How does a binder grip a helical surface where greasy side chains lie right beside negative charges? That is the problem posed by this site on a recombinase-like domain-containing protein from Alphaproteobacteria. Its leucines, alanines and phenylalanine offer nonpolar surface, while the neighbouring carboxylates are costly to strip of water.

Here is the target: MKKPFIPYNETHQTRCREPDPYENLIGDALEAAFARGATTLGGILPVLVERDIPAPDGGAWSEASLAAELARLAA

And here is our starting nanobody: QVQLQESGGGLVQAGDSLRLSCAASGRTSSRYGMGWFRQAPGKEREFVAASFFPDQYADSVKGRFTISRNNAKNTVYLQMNSLKPEDTAVYYCVAIEFVASAGSGTPEMNFYWGQGTQVTVSS

Every structure is computed, and every verdict on binding comes from a predicted score for the interface, not from measurement. Numbering runs sequentially along each chain, without an antibody scheme.

At the outset, the binder's CDR2 lies along the target helix bearing E23, G27, L30 and E31. Framework residues F37 and F47 meet the target's F34, and CDR3 reaches the target's loop at T39 and its helix around A67. Each candidate is made from the best so far, the working design, and compared with it.

We begin in CDR1 with R31Y, which scores about level with the start. The arginine only grazes the target's A74, whereas tyrosine rests against A71 and A75. This added contact at the end of the target chain brings no evident benefit, so R31 stays.

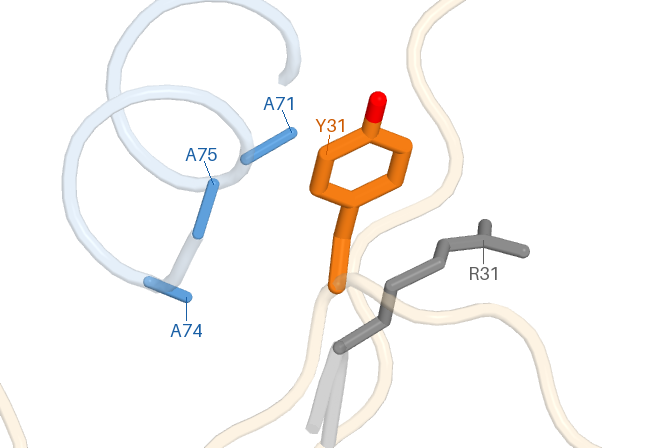
R31Y beside target A71, A74 and A75, with the old side chain gray, the new one orange and target residues blue. Dashes in these pictures mark polar contacts in a single prediction; the description keeps to bonds found in a majority of the models.

Y57T, in CDR2, leaves the score essentially unchanged. Either side chain just brushes the target's E31. Elsewhere, binder F53 gains contact with target G27, while binder K62 loses its salt bridge to E31. We keep the tyrosine.

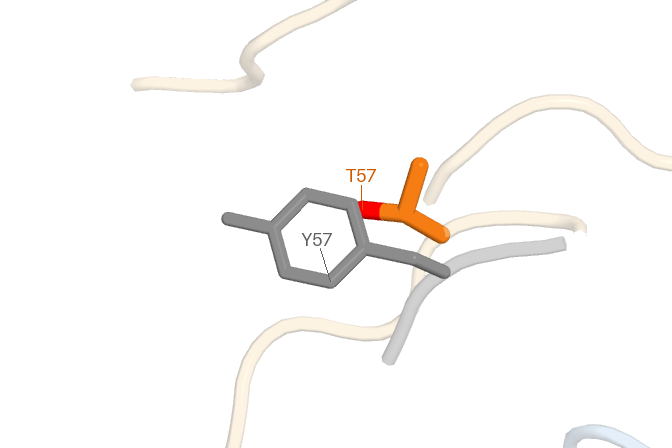
Y57T, with no target residue near enough to draw.

Next comes F52A in CDR2, and it is inferior by the score. The phenylalanine spans the target's L30 and A74, and with alanine the binder cannot be placed reliably. A methyl group is probably too small to bridge those helices, and F52 is retained.

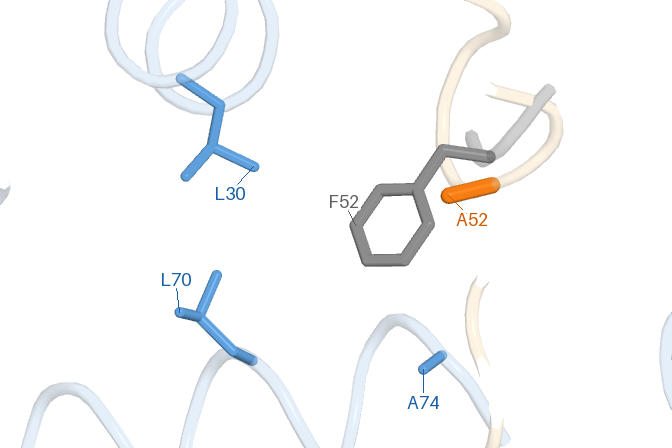
F52A with target L30, L70 and A74.

A candidate combining F53Q and P54F in CDR2 with F98L in CDR3 proves inferior. Beforehand, F53 lies against target E23, P54 skims E23, N24 and G27, and F98 covers L70, A71 and A74. Afterwards there is no trustworthy model of the complex. We cannot single out a culprit, and none of the three is kept.

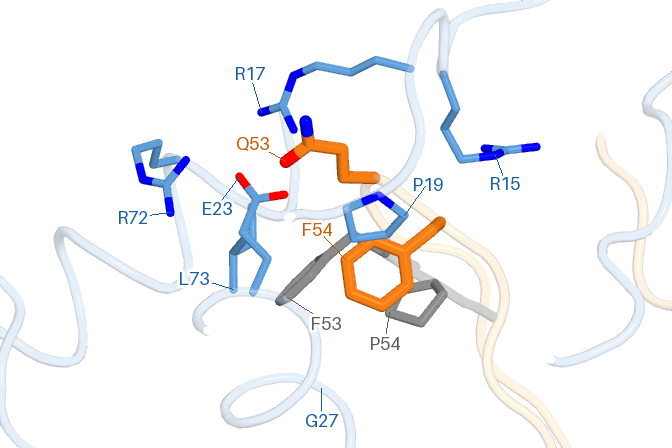
F53Q and P54F, with target residues including P19, E23, G27 and L73.

With S30T in CDR1, the score is much the same. Serine sits at the fringe of target A74 and A75, and threonine at the fringe of A74 alone. The extra methyl seems to have little to do, so the working design stands.

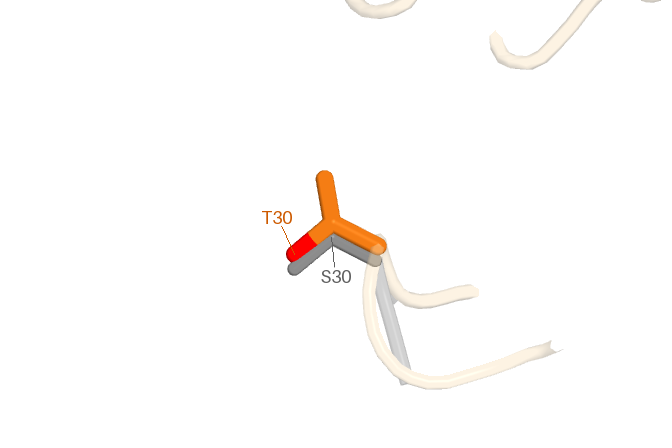
S30T, with the old binder laid onto the new pose and no target residue close enough to show.

The score rates M109Y, in CDR3, inferior. Methionine nestles among the target's T39, T40, L41 and I44, but the tyrosine version finds no dependable binding arrangement. Perhaps a flexible chain fits this corner where a rigid ring cannot. Methionine remains.

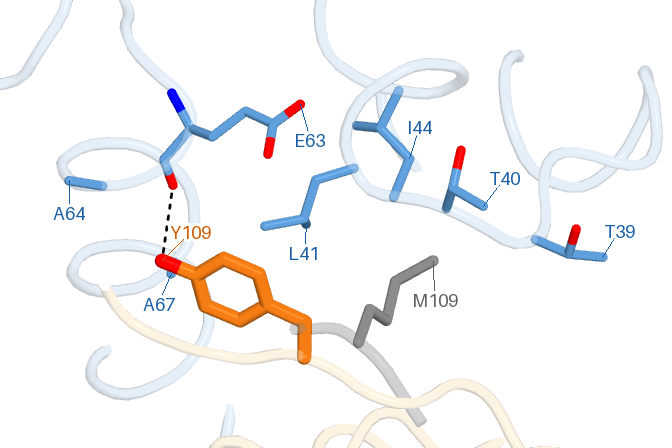
M109Y amid target T39, T40, L41, I44, E63, A64 and A67.

Back in CDR2, P54R is superior by the score. Proline makes only glancing contact with target E23, N24 and G27. Arginine lies along G27 and D28, hydrogen-bonds to the backbone of N24, and forms salt bridges with D28 and E31. A long, positive side chain suits this acidic stretch, which plausibly outweighs the contacts lost between binder F37 and target F34, and between binder F52 and target A74. This becomes the working design.

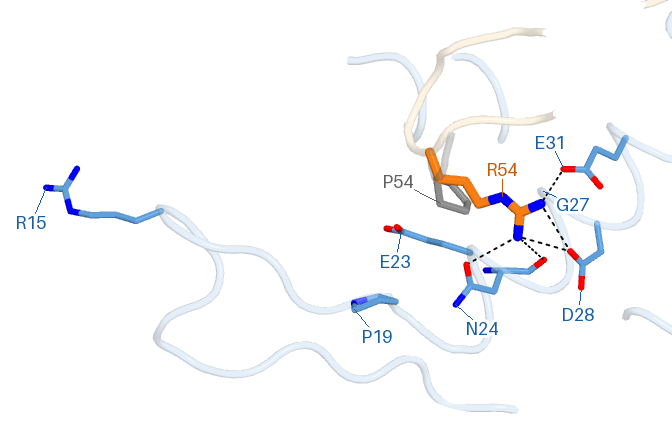
P54R with target residues including N24, G27, D28 and E31.

F111D, in CDR3, gives an inferior candidate. The ring presses on the target's T39, which aspartate hardly reaches. Binder I96 picks up contact with target F34, but that apparently does not make up for trading a broad nonpolar face for a short, charged group. We stay with F111.

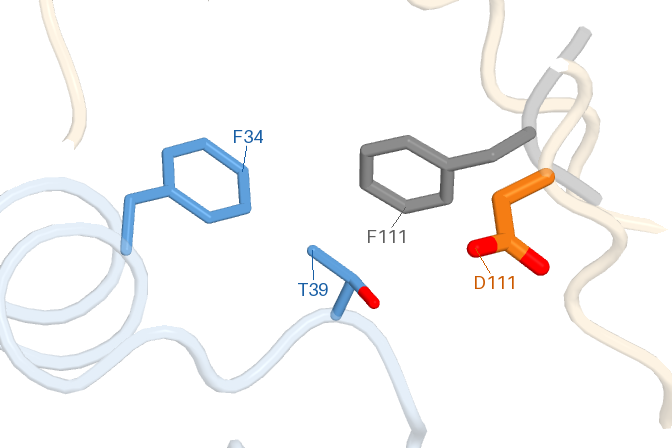
F111D next to target F34 and T39.

Now take F98G, also in CDR3, which is roughly a tie by the score. The phenylalanine leans on target L70 and A71, and glycine holds no lasting contact. Binder A100 also leaves target A68. However, the binder's Y32 now meets L70 and A71 and hydrogen-bonds to the backbone of target A67, so one ring may be standing in for another. The mutation is not carried forward.

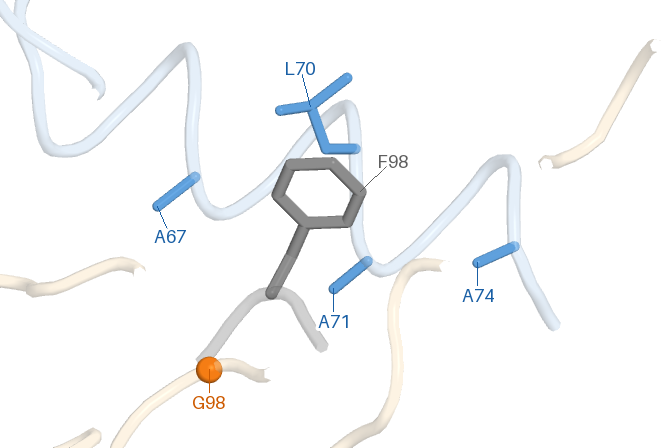
F98G facing target A67, L70, A71 and A74.

The CDR2 mutation Q56L comes out superior. In the working design, glutamine rests only on the target's E31. Leucine keeps that contact and adds G27, L30 and F34. Because glycine has no side chain, G27 leaves room on the helix face, and a branched hydrocarbon probably helps by covering it together with the greasy residues alongside. L56 joins R54 in the working design.

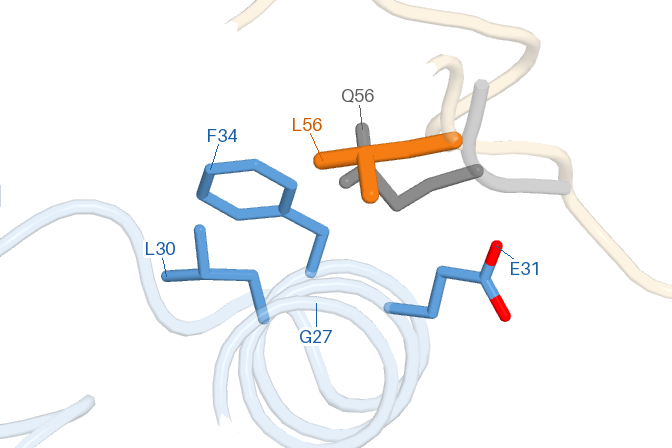
Q56L against target G27, L30, E31 and F34.

P107S, in CDR3, is neither superior nor inferior by the score. Proline sits against target L41, E63 and A64, while serine only brushes L41, A64 and A67. That suggests the proline's contacts contribute little, though it stays in place.

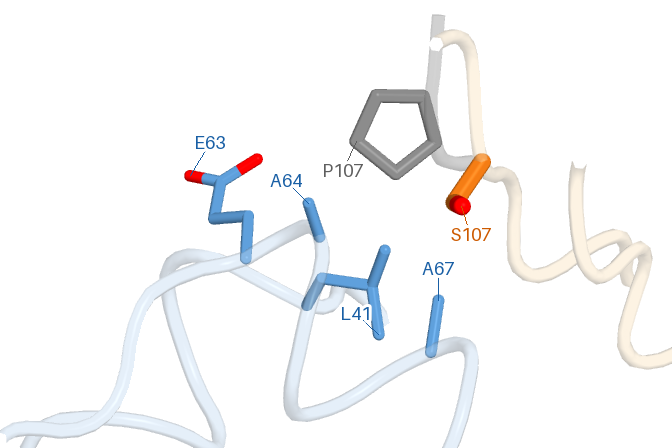
P107S with target L41, E63, A64 and A67.

One position along, E108A scores on a par with the working design. Glutamate and alanine alike make marginal contact with target L41 and A67, so the charge appears unimportant here. The working design is unchanged.

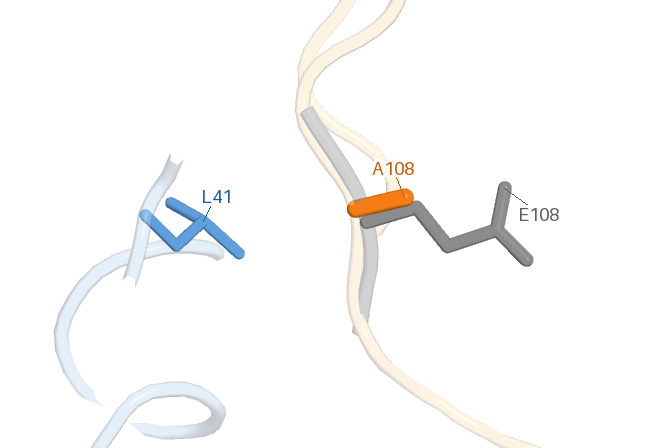
E108A near target L41.

The next candidate carries Y32D in CDR1, F53V in CDR2 and E108A in CDR3, and by the score it is superior. Y32 has no persistent partner, while the aspartate lightly touches target A74 and A75. F53 by now covers target E23, I26, G27, L30 and L73, of which valine retains E23, L30 and L73. Residue 108 gives up its faint contact with L41 and A67.

CDR3 also resettles: F98 gains target A67 and T106 gains A64, while A100 leaves A68 and P107 leaves E63 and A64. These contacts do not clearly explain the gain. E108A alone is neutral, and we cannot assign the credit to any one mutation. All three go forward.

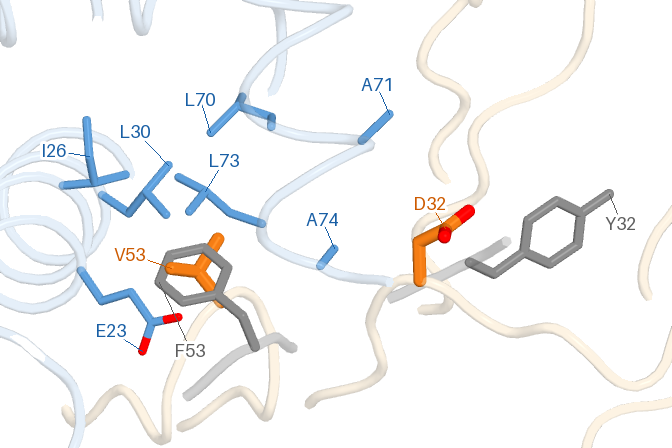
F53V and Y32D with target residues including E23, L30, L73 and A74.

With F111Q in CDR3, the candidate is far inferior by the score. Phenylalanine at this stage contacts both F34 and T39 of the target. Glutamine replaces that packing with a hydrogen bond to the T39 backbone, binder F52 loses target F34, and other CDR3 contacts shift. The likely lesson is that the polar bond does not repay the lost nonpolar contact. We discard it.

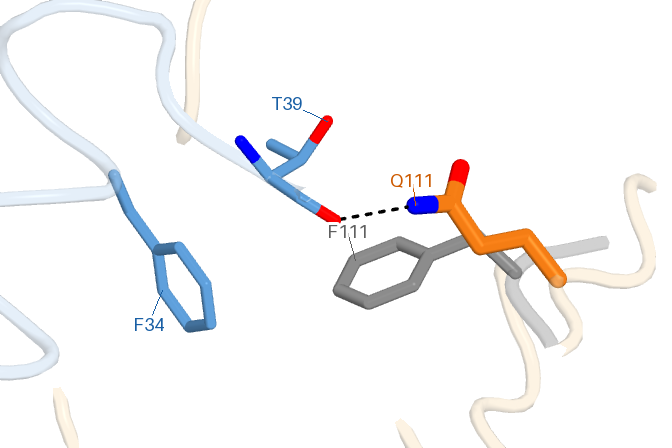
F111Q alongside target F34 and T39.

Together, D55N in CDR2 and P107S and F111M in CDR3 score as inferior. Residue 55 stays at the margin of target E31, residue 107 moves from target A68 to A64, and methionine at 111 holds T39 but not F34. The binder's A100 and M109 gain contacts as its F98 and T106 lose some. Losing F34 is a plausible cause, but this candidate cannot separate the mutations, and none is adopted.

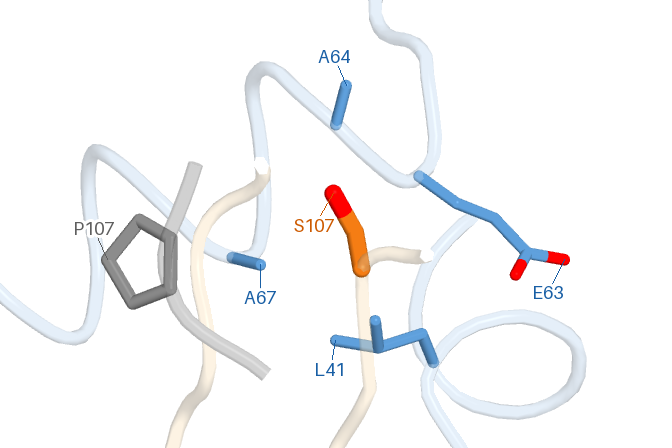
P107S, with the old binder laid onto the new pose, near target L41, E63, A64 and A67.

In CDR1, R31I turns out inferior. Neither residue has a stable contact with the target. The differences lie in CDR3, where A100 and P107 regain target A68, E63 and A64, while F98 loses A67 and T106 loses A64. The contacts offer no direct explanation, and R31 is kept.

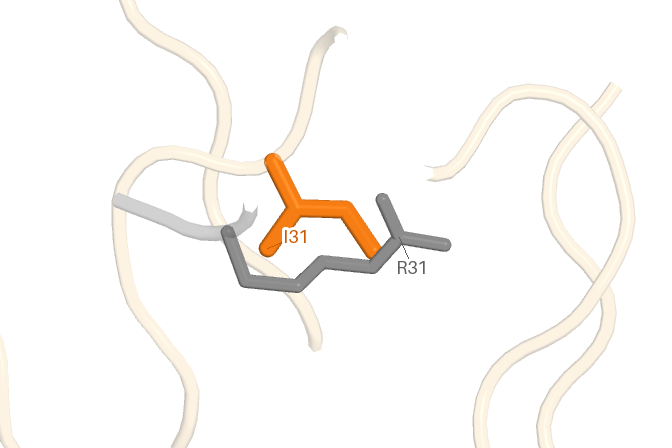
R31I, with no target residue within drawing distance.

F111M on its own is inferior by the score. Methionine again keeps the target's T39 and loses F34. Binder V53 also loses target L30, and CDR3 shifts as it does with R31I. So this mutation is enough to cause a setback without its earlier companions. Since aspartate, glutamine and methionine all fall short, the position seems to need the ring's size and shape as well as its nonpolar character.

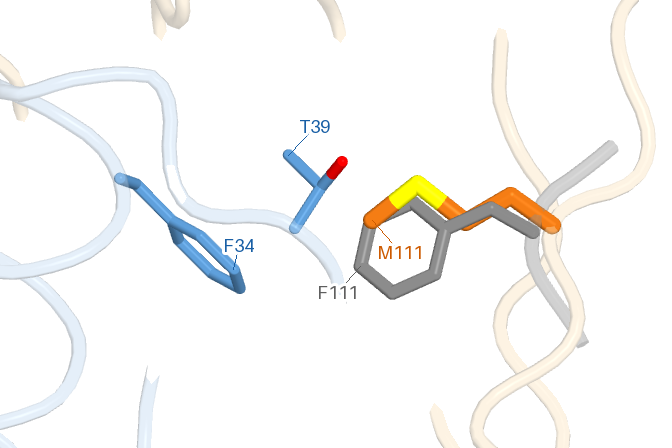
F111M with target F34 and T39.

The best design overall therefore carries Y32D, F53V, P54R, Q56L and E108A. It is far superior to the start by the score, and its interface is predicted with confidence.

Its sequence is: QVQLQESGGGLVQAGDSLRLSCAASGRTSSRDGMGWFRQAPGKEREFVAASFVRDLYADSVKGRFTISRNNAKNTVYLQMNSLKPEDTAVYYCVAIEFVASAGSGTPAMNFYWGQGTQVTVSS

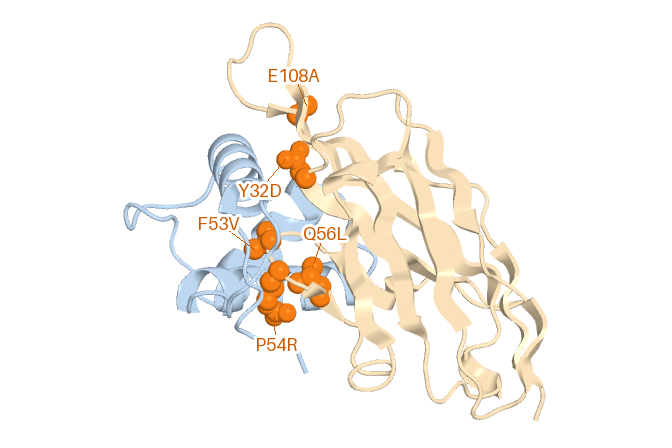
The whole final complex, with the target pale blue, the binder pale orange and the side chains that differ from the start as orange spheres.

So what does this target want? The predictions favor a nonpolar centre over its L30 and F34, with positive charge beside its D28 and E31. On the binder, that means a large hydrophobic residue like phenylalanine at 52, leucine at 56, and arginine at 54 reaching the acids, with framework K62 also pairing with E31. By the target's T39 loop, they favor flexible methionine at binder position 109 and phenylalanine at 111. Binder positions 30, 57, 98, 107 and 108 tolerate the single mutations tried. For predicted binding, avoid shrinking 52 to alanine, putting tyrosine at 109 or isoleucine at 31, and above all exchanging the ring at 111 for a charged, polar or flexible side chain.